User: The target is a bacterial PrcB C-terminal domain-containing protein.

Target sequence: MKAIFNFVIAISLLSTATVHADTIKKTAFETIDKGVYSQYEENNRQHIIEIYNQDEWQEFWNQHTSGTFPLPELPEIDFQKYFILIAIDEIRSSGGYTLEIKEIAIDTAFENRPFEIAIIINFPGSAAGTTAALTRPYHIVKIKK

Starting binder sequence: MEVEEERRGDEFIFNIKKPKISRNGLRITIYITIEEPDRERAERIAEAIVEVFRRADEGGISEEEIEEYLRERLSEEDAERALEVVRYALRQ

Co-folded model of the target and the binder:
């Protein structure tokens, strides 16, 4: 079965303080790891983790990969050039959920150039079979400073 | 809160846009998507979710009222799907 159209219905229920869409510049990022089986168990809510140094990265990776055999090696990151951003969902009781960082940008209207991050969190559809399995969707990226 | 619809492959996708700011100044927009191959079914679910958030903006709506509204408008299965999405969005 094929459906071939896109449409967007934007309904603003709460306005953001952002007023300068033309000052938003997309920024490249690289995926380090992405999936649905993070073993990270802290803070069972959707949230963002920012990692700026080796010790924090090792600590997160150890938790994230705990119980995995063989144990995945820590990906090498040059924290002089990059930092790590992790989007992680809450723990789910089934498969079919995913999380993805869709876009990262900077807002050049502000002196500190804050990052703007778009995250997609997908809920399973009616046609998808679901499995009774604990999952925790995640997406880990590095971003040039 | 904003809701967008788009299609991906054989699925309709609708997104609930929820902006928030982290304590380090990151601005985060969450798009909560649901996949549904039947266009009319996807539209009914999306419209029901939009109406819940409209009522929440106007003066609030209790969880009991949300459940009652969704079950009145949708099948039992789709009401549960919509309710899961609404609850997730509200706790963001």
């Amino acid at each position: 079965m094929k459906a071939i159209f896109n449409f967007v219905i934007a309904i603003s229920l709460l306005s953001t303080a952002t007023v300068h869409a033309d000052t938003i510049k997309k920024t490249a990022f690289e995926t380090i790891d992405k999936g649905v089986y993070s073993q990270y168990e802290e803070n069972n809510r959707q949230h963002i983790i920012e990692i700026y140094n080796q010790d924090e990265w090792q600590e997160f990776w150890n938790q994230h990969t705990s119980g995995t055999f063989p144990l995945p090696e820590l990906p090498e990151i040059d924290f002089q050039k990059y930092f790590i951003l992790i989007a992680i969902d809450e723990i789910r009781s089934s498969g079919g959920y995913t999380l993805e960082i869709k876009e990262i940008a900077i807002d050049t209207a502000f002196e500190n150039r804050p990052f703007e991050i778009a995250i997609i969190i997908n809920f399973p559809g009616s046609a998808a079979g679901t499995t009774a399995a604990l999952t925790r969707p995640y997406h880990i990226v590095k971003i040039k400073k | 809160m904003e809701v967008e619809e788009e299609r991906r492959g054989d699925e309709f996708i609708f997104n609930i846009k929820k902006p928030k700011i982290s304590r380090n100044g990151l601005r985060i927009t969450i798009y909560i998507t649901i996949e549904e191959p039947d266009r009319e079914r996807a539209e009914r679910i999306a419209e029901a979710i939009v109406e819940v958030f409209r009522r929440a903006d106007e003066g609030g709506i209790s969880e009991e009222e949300i459940e009652e509204y969704l079950r009145e408008r949708l099948s039992e299965e789709d009401a549960e799907r919509a309710l899961e999405v609404v609850r997730y969005a509200l706790r963001q």

All structures and binding outcomes here are computed, with no measurements behind them. How does Glu5Ser/Leu26Arg look for binding?

Reply: Promising: predicted binding improves, and this becomes the parent sequence. Binder Leu26, on the third strand, rests against target Glu50, Phe115 and Ile117. In a shifted pose, arginine keeps Phe115, forms a salt bridge with Glu50 and hydrogen-bonds to the target backbone at Asn112 and Arg113. That charge pairing plausibly helps, though the effect of Ser5, which makes no steady contact, cannot be separated.

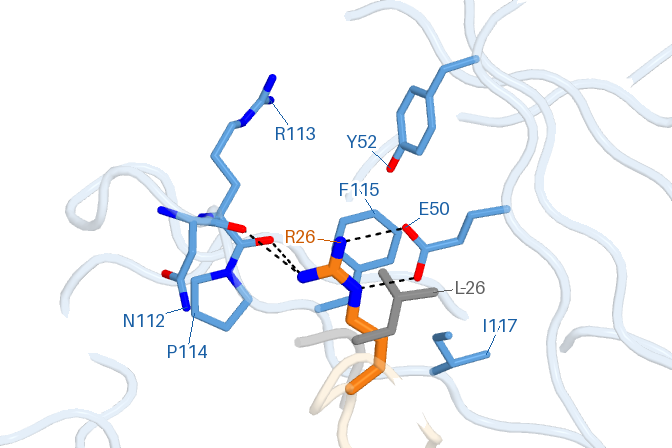
Leu26Arg, old side chain gray and new orange, with target residues including Glu50 and Phe115 in blue. The close-ups each come from a single predicted structure, whose polar contacts are dashed; a bond that most other predictions lack is treated as absent in the text.

User: Is binding better after Val85Pro/Arg91His, or not?

Reply: Not. It's predicted to be far worse. Both sit in the binder's third helix. Pro85 still touches target Phe123, but proline tends to disrupt helices. His91 loses arginine's salt bridge to target Glu90 and its backbone hydrogen bond to target Arg45.

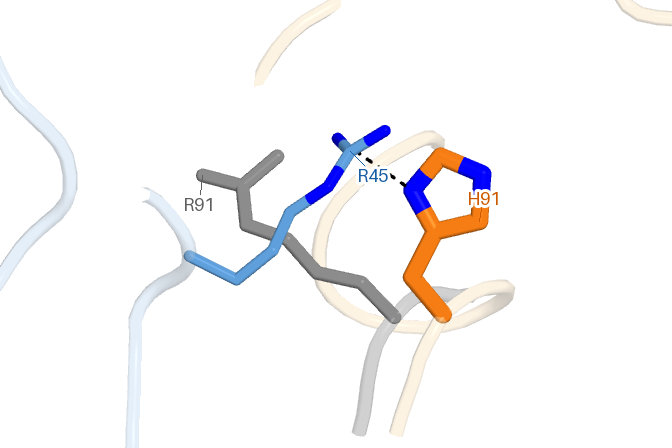
Arg91His near target Arg45, with the old binder laid onto the new pose.

User: Say we engineer Ile28Trp/Tyr88Arg into the binder. Gain, loss, or no real change?

Reply: A large predicted loss, with no reliable placement on the target. In the parent, binder Ile28 touches target Ile48, while binder Tyr88 hydrogen-bonds to target Asp89 and lies against Glu90, Arg92, Ile121 and Phe123. Tryptophan may be too bulky, and arginine may be a poor substitute for the ring.

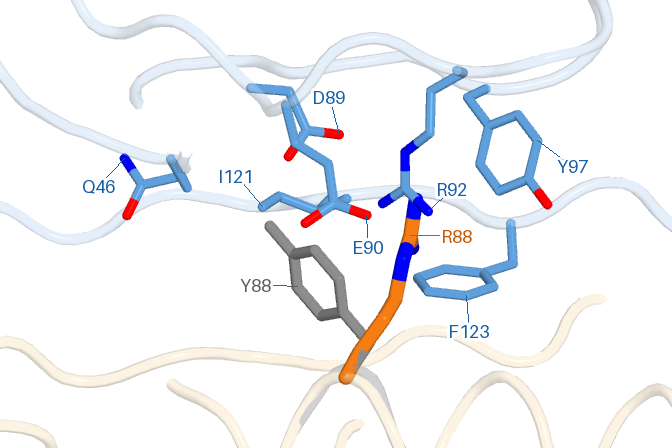
Tyr88Arg laid onto the parent's pose, near target Asp89, Arg92 and Phe123.

User: True or false: compared with the parent sequence, Val85Ile/Tyr88Lys changes binding very little.

Reply: False; predicted binding deteriorates sharply, and the pose is uncertain. Both original residues touch target Phe123. Isoleucine adds only one carbon, so the likelier cause is trading the binder's broad tyrosine ring for a flexible, charged chain.

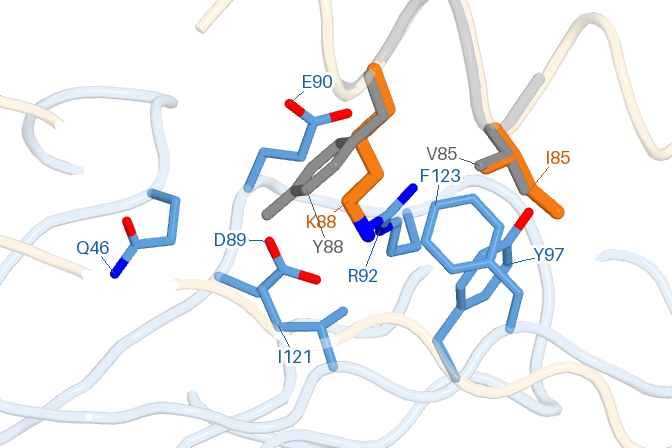
Val85Ile/Tyr88Lys laid onto the parent's pose, near target Arg92, Ile121 and Phe123.

User: Could Arg26Lys/Tyr31His/Glu84Val/Tyr88Phe give the binder a tighter hold?

Reply: No, a much looser hold is predicted, in a different pose. Binder Lys26 loses the salt bridge to target Glu50, and His31 loses backbone pairing with target Ile119 and Ile121. Binder Val84 and Phe88 find hydrophobic contacts but cannot make the side-chain hydrogen bonds to target Tyr97 and Asp89. Any of these losses could matter.

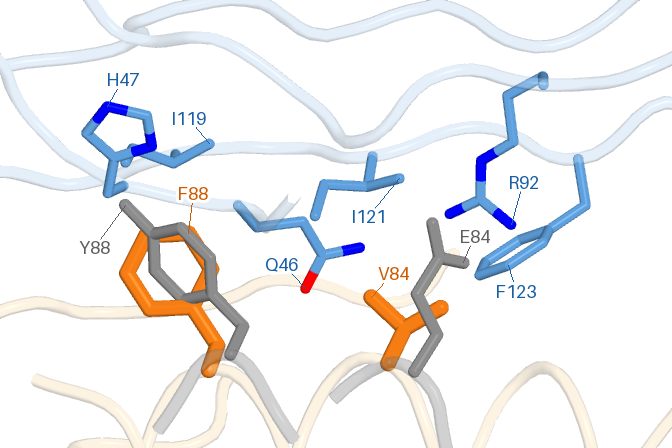
Glu84Val/Tyr88Phe near target Gln46, Ile119, Ile121 and Phe123, with the old binder laid onto the new pose.

User: How does Ile30Tyr/Glu77His/Glu84Ile/Arg91Asp look for binding?

Reply: Poor; predicted binding falls steeply, leaving no dependable pose. Binder Ile84 cannot hydrogen-bond to target Tyr97, and Asp91 puts a negative charge where arginine pairs with target Glu90. Binder Tyr30 may also crowd target Ile121, while position 77 only grazes the target in the parent.

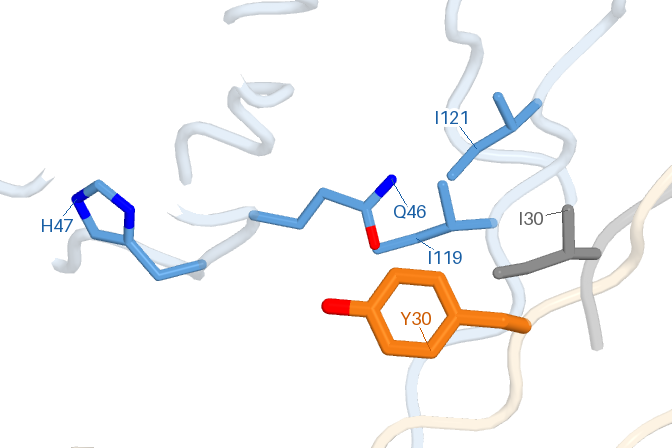
Ile30Tyr with target Gln46, Ile119 and Ile121.

User: Is binding better after Lys20His/Thr33Asn/Tyr88His/Arg91Tyr, or not?

Reply: Not. The prediction is much worse. Binder His20 loses lysine's hydrogen bonds to target Gln46, and Asn33 keeps the backbone pairing but loses a hydrogen bond to target Asn122. Binder His88 bonds to target Glu90 and Arg92 instead of Asp89, while Tyr91 makes no steady contact. The new bonds apparently fail to compensate.

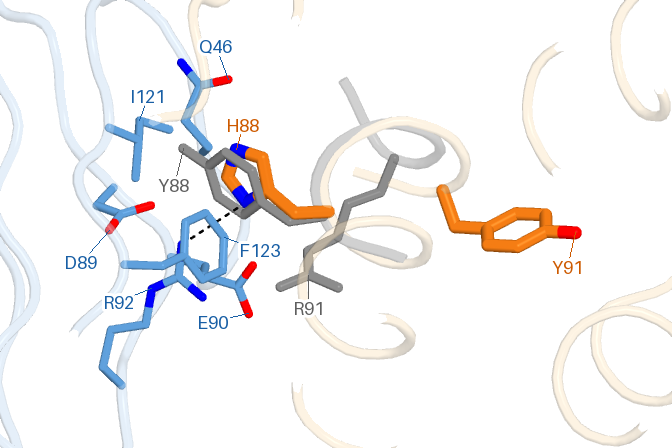
Tyr88His/Arg91Tyr near target Asp89, Glu90 and Arg92, with the old binder laid onto the new pose.

User: Suppose the binder carries Arg26Ile/Arg27Met/Arg81Tyr/Arg91Tyr. Gain, loss, or no real change?

Reply: A heavy predicted loss, without a trustworthy pose. In the parent, these four arginines meet target Glu50, Glu116, Ser126 and Glu90, respectively. Removing positive charge beside three acidic residues probably hurts, although no single replacement can be blamed.

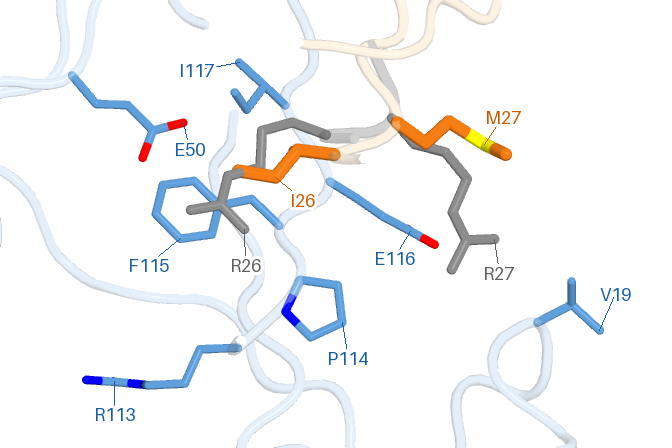
Arg26Ile/Arg27Met laid onto the parent's pose, near target Glu50, Phe115 and Glu116.

User: True or false: Gly9Arg/Thr33Ile/Glu35Arg/Tyr88Arg leaves binding much like the parent's.

Reply: False; predicted binding drops greatly, and no clear pose emerges. Binder loop positions 9 and 35 have little or no contact in the parent. More likely causes are losing the Tyr88 ring and the Thr33 hydroxyl, since binder Thr33 hydrogen-bonds to target Asn122.

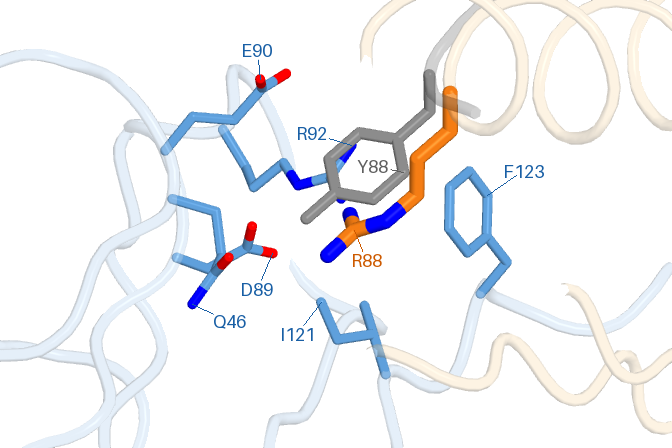
Tyr88Arg laid onto the parent's pose, near target Asp89, Glu90 and Phe123.

User: Could Ile30Gln/Glu35Pro tighten the binder's hold?

Reply: Yes, a tighter hold is predicted, and this candidate becomes the parent sequence. On the third strand, binder Gln30 keeps isoleucine's contact with target Ile121, adds Ile119 and hydrogen-bonds to Gln46. Glutamine seems suited to this border between hydrophobic and polar surface. Binder Pro35 settles against target Pro124 and Gly125, where glutamate only brushes the surface. Either replacement could drive the gain, which comes despite binder Arg26 and Arg27 losing hydrogen bonds to the target backbone as the pose shifts.

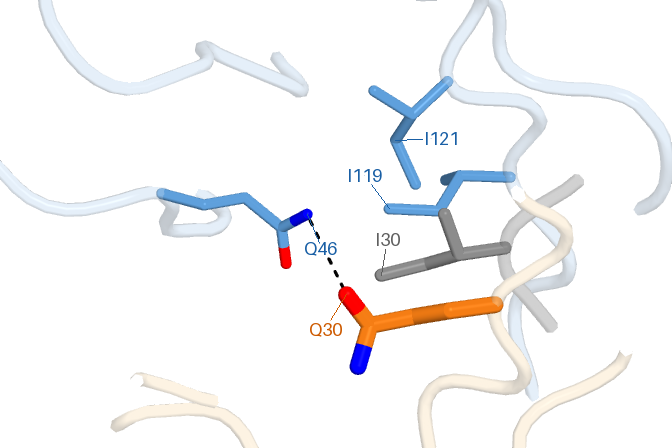
Ile30Gln with target Gln46, Ile119 and Ile121.

User: How does Ser5Leu/Lys20Leu/Ser22Ile/Arg23Gln look for binding?

Reply: Poor; modelled binding deteriorates badly. None of the new side chains touches the target steadily. The binder's second strand loses the Lys20 hydrogen bonds to target Gln46 and the Ser22 contact with target Ile48, and nearby binder Asn24 lets go of target Glu50. This edge of the interface appears to depend on polar side chains.

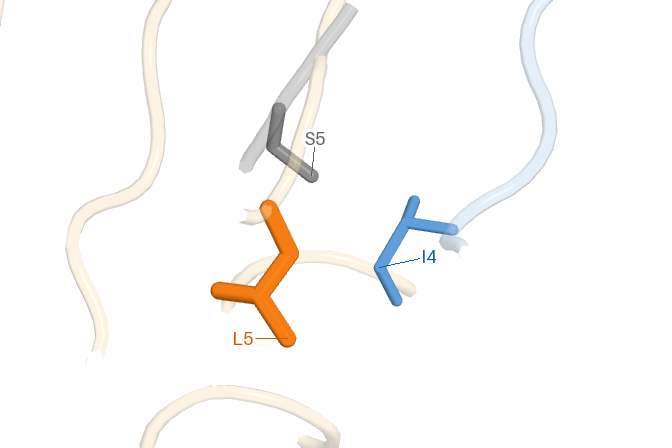
Ser5Leu near target Ile4, with the old binder laid onto the new pose.

User: Is binding better after Ser5Glu/Tyr31Phe, or not?

Reply: Not. It's predicted to be worse. Binder Phe31 keeps the backbone pairing with target Ile119 and Ile121, still touches Ile120 and adds Ala118. Binder Glu5 only skims target Ala3 and Ile4. These contacts don't explain the decline.

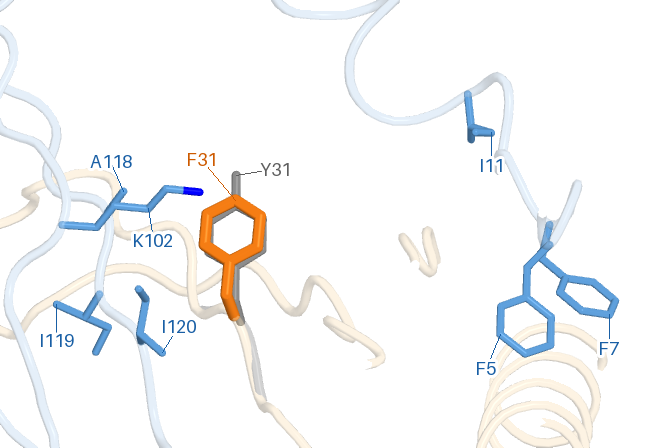
Tyr31Phe with target residues including Lys102, Ala118 and Ile120.

User: Say we introduce Ser5Glu/Arg7Lys/Glu11Leu/Ala89Val. Gain, loss, or no real change?

Reply: A predicted gain, making this the parent sequence. None of these positions contacts the target steadily, before or after, so the effect may be indirect. The pose shifts: binder Glu36 gains hydrogen bonds to target Ser126, and binder Pro35 moves from target Pro124 and Gly125 to Asn122. Glu5 appears here too, which points tentatively to Tyr31Phe as the previous candidate's problem.

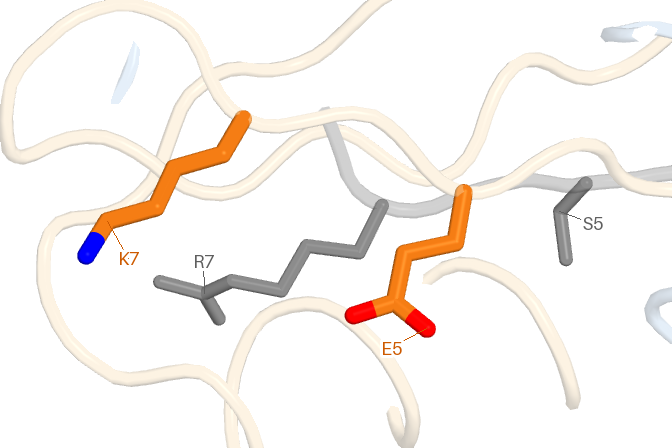
Ser5Glu/Arg7Lys, with the old binder laid onto the new pose and no target residue close enough to draw.

User: True or false: Arg8Asn/Phe14Tyr changes binding very little.

Reply: False; computed binding deteriorates greatly. Binder Arg8 only grazes target Asn122, and neither Phe14 nor the new residues make steady contact. Yet the binder loop from Pro35 to Pro37 loses packing against target Asn122, Ser126 and Ala127. The replacements may disturb the binder's own sheet, but their direct contacts don't account for the drop.

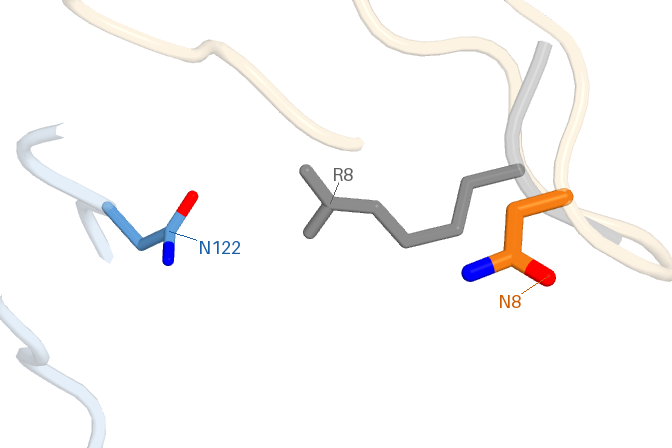
Arg8Asn near target Asn122.

User: Could Glu4Leu/Ile32Met/Ala46Lys/Glu77Tyr give a tighter hold?

Reply: No, the predicted hold is looser. Binder Met32 adds target Ile121 to isoleucine's Phe123 contact, and Tyr77 leans on target Ser126; positions 4 and 46 make no steady contact. However, binder Glu36 loses its bond to the backbone of target Ser126, and Tyr31 leaves target Lys102. The added packing may come at the expense of the existing fit.

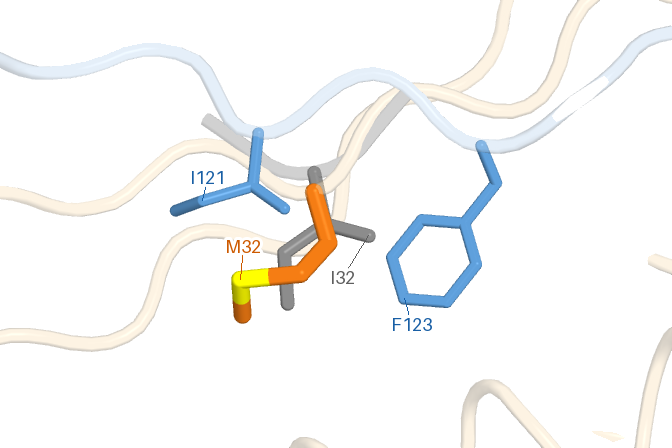
Ile32Met with target Ile121 and Phe123.

User: How does Val85Gly/Tyr88Arg look for binding?

Reply: Poor; expected binding is far weaker. Binder Arg88 forms a salt bridge with target Glu90, and the Gly85 backbone hydrogen-bonds to target Arg92 and Tyr97. But both positions lose target Phe123, and tyrosine's bonds to target Gln46 and Asp89 disappear. The new polar contacts seem unable to replace that coverage, and glycine may loosen the helix.

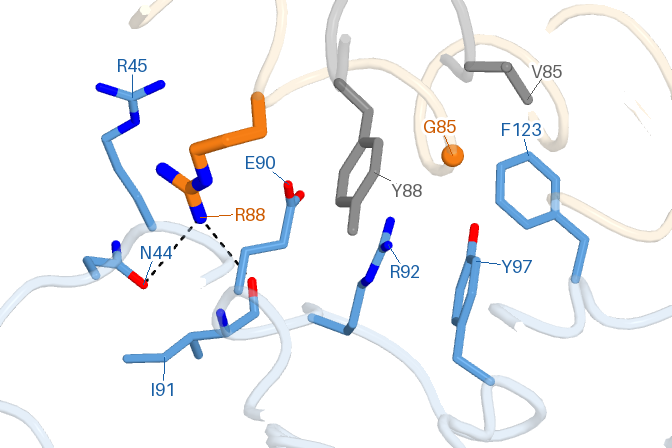
Val85Gly/Tyr88Arg with target Glu90, Arg92, Tyr97 and Phe123.

User: Is binding better after Glu4Arg/Arg81Met/Tyr88His/Arg91Gln, or not?

Reply: Not. It's far worse in the prediction. Binder Met81 preserves the contacts with target Gly125 and Ser126, and Arg4 has no steady partner. The smaller His88 keeps target Phe123 and bonds to Glu90, but loses Gln46, Asp89, Arg92 and Ile121. Neutral binder Gln91 gives up the salt bridge to target Glu90. These last two replacements are the likeliest causes.

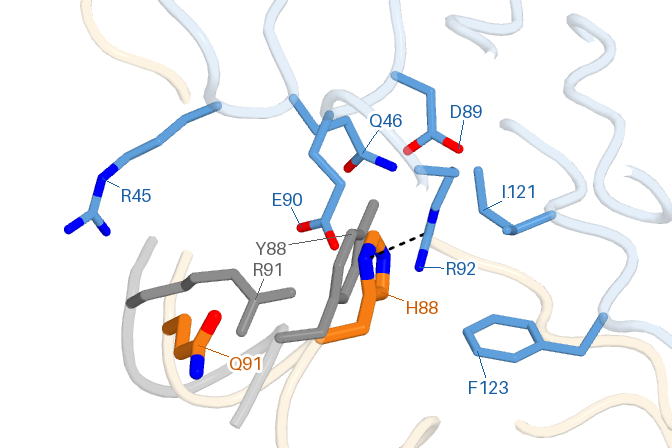
Tyr88His/Arg91Gln with target Arg45, Asp89, Glu90 and Phe123.

User: Say we engineer in Arg81Leu/Glu84Leu. Gain, loss, or no real change?

Reply: A predicted loss. Binder Leu81 keeps target Gly125 but loses Ser126. Binder Leu84 hardly reaches target Tyr97 and Phe123, whereas glutamate lies against both and hydrogen-bonds to Tyr97. This face of the third helix seems to benefit from reach and a hydrogen-bond acceptor.

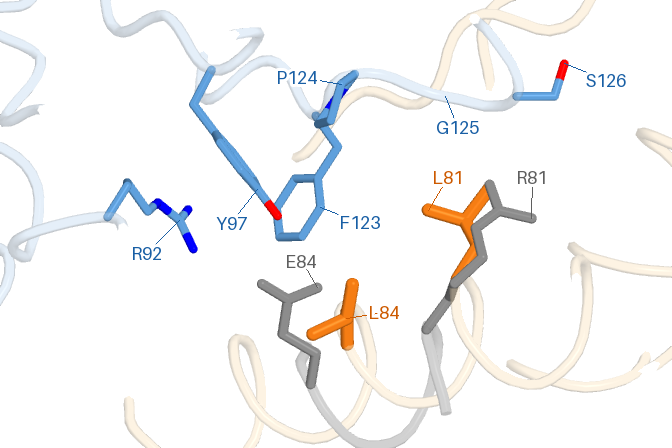
Arg81Leu/Glu84Leu with target Tyr97, Phe123, Gly125 and Ser126.

User: Which design is best overall, and what does this target want from a binder?

Reply: The best carries Arg7Lys/Glu11Leu/Leu26Arg/Ile30Gln/Glu35Pro/Ala89Val, with position 5 back to glutamate. It is predicted to bind far better than the start, with a confidently modelled interface.

Final binder sequence: MEVEEEKRGDLFIFNIKKPKISRNGRRITQYITIPEPDRERAERIAEAIVEVFRRADEGGISEEEIEEYLRERLSEEDAERALEVVRYVLRQ

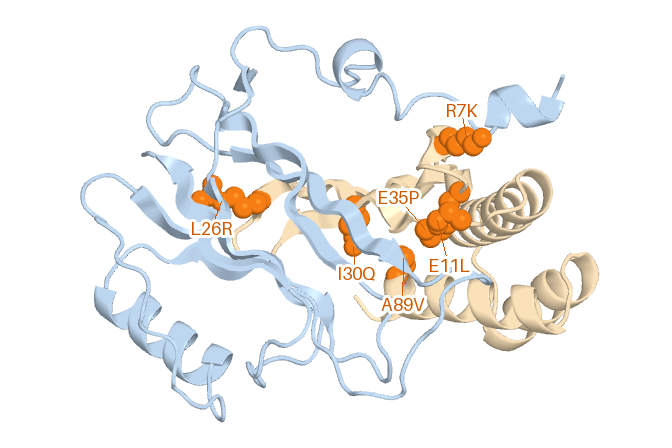
The final complex, target pale blue and binder pale orange, with side chains that differ from the start as orange spheres.

The predictions favor a binder strand whose backbone, at positions 27, 29, 31 and 33, pairs with target Ile117, Ile119, Ile121 and Phe123. Along it, they favor arginines at 26 and 27 facing target Glu50 and Glu116, hydrophobic residues at 28 and 32, tyrosine at 31, and hydrogen-bonding side chains at 30 and 33 for target Gln46 and Asn122. On either side, binder Lys20, Asn24 and Glu36 bond to target Gln46, Glu50 and Ser126.

On the third helix, they favor Val85 and Tyr88 covering target Phe123, with that tyrosine also bonding to target Gln46 and Asp89. Binder Glu84 supplies an acceptor for target Tyr97, and Arg91 a positive charge for target Glu90.

The predictions argue against replacing binder Tyr88 or Arg91, putting proline or glycine at 85, and trading polar contacts at 20 or 84 for hydrophobic ones. Every candidate changes several residues, so each of these preferences remains an inference.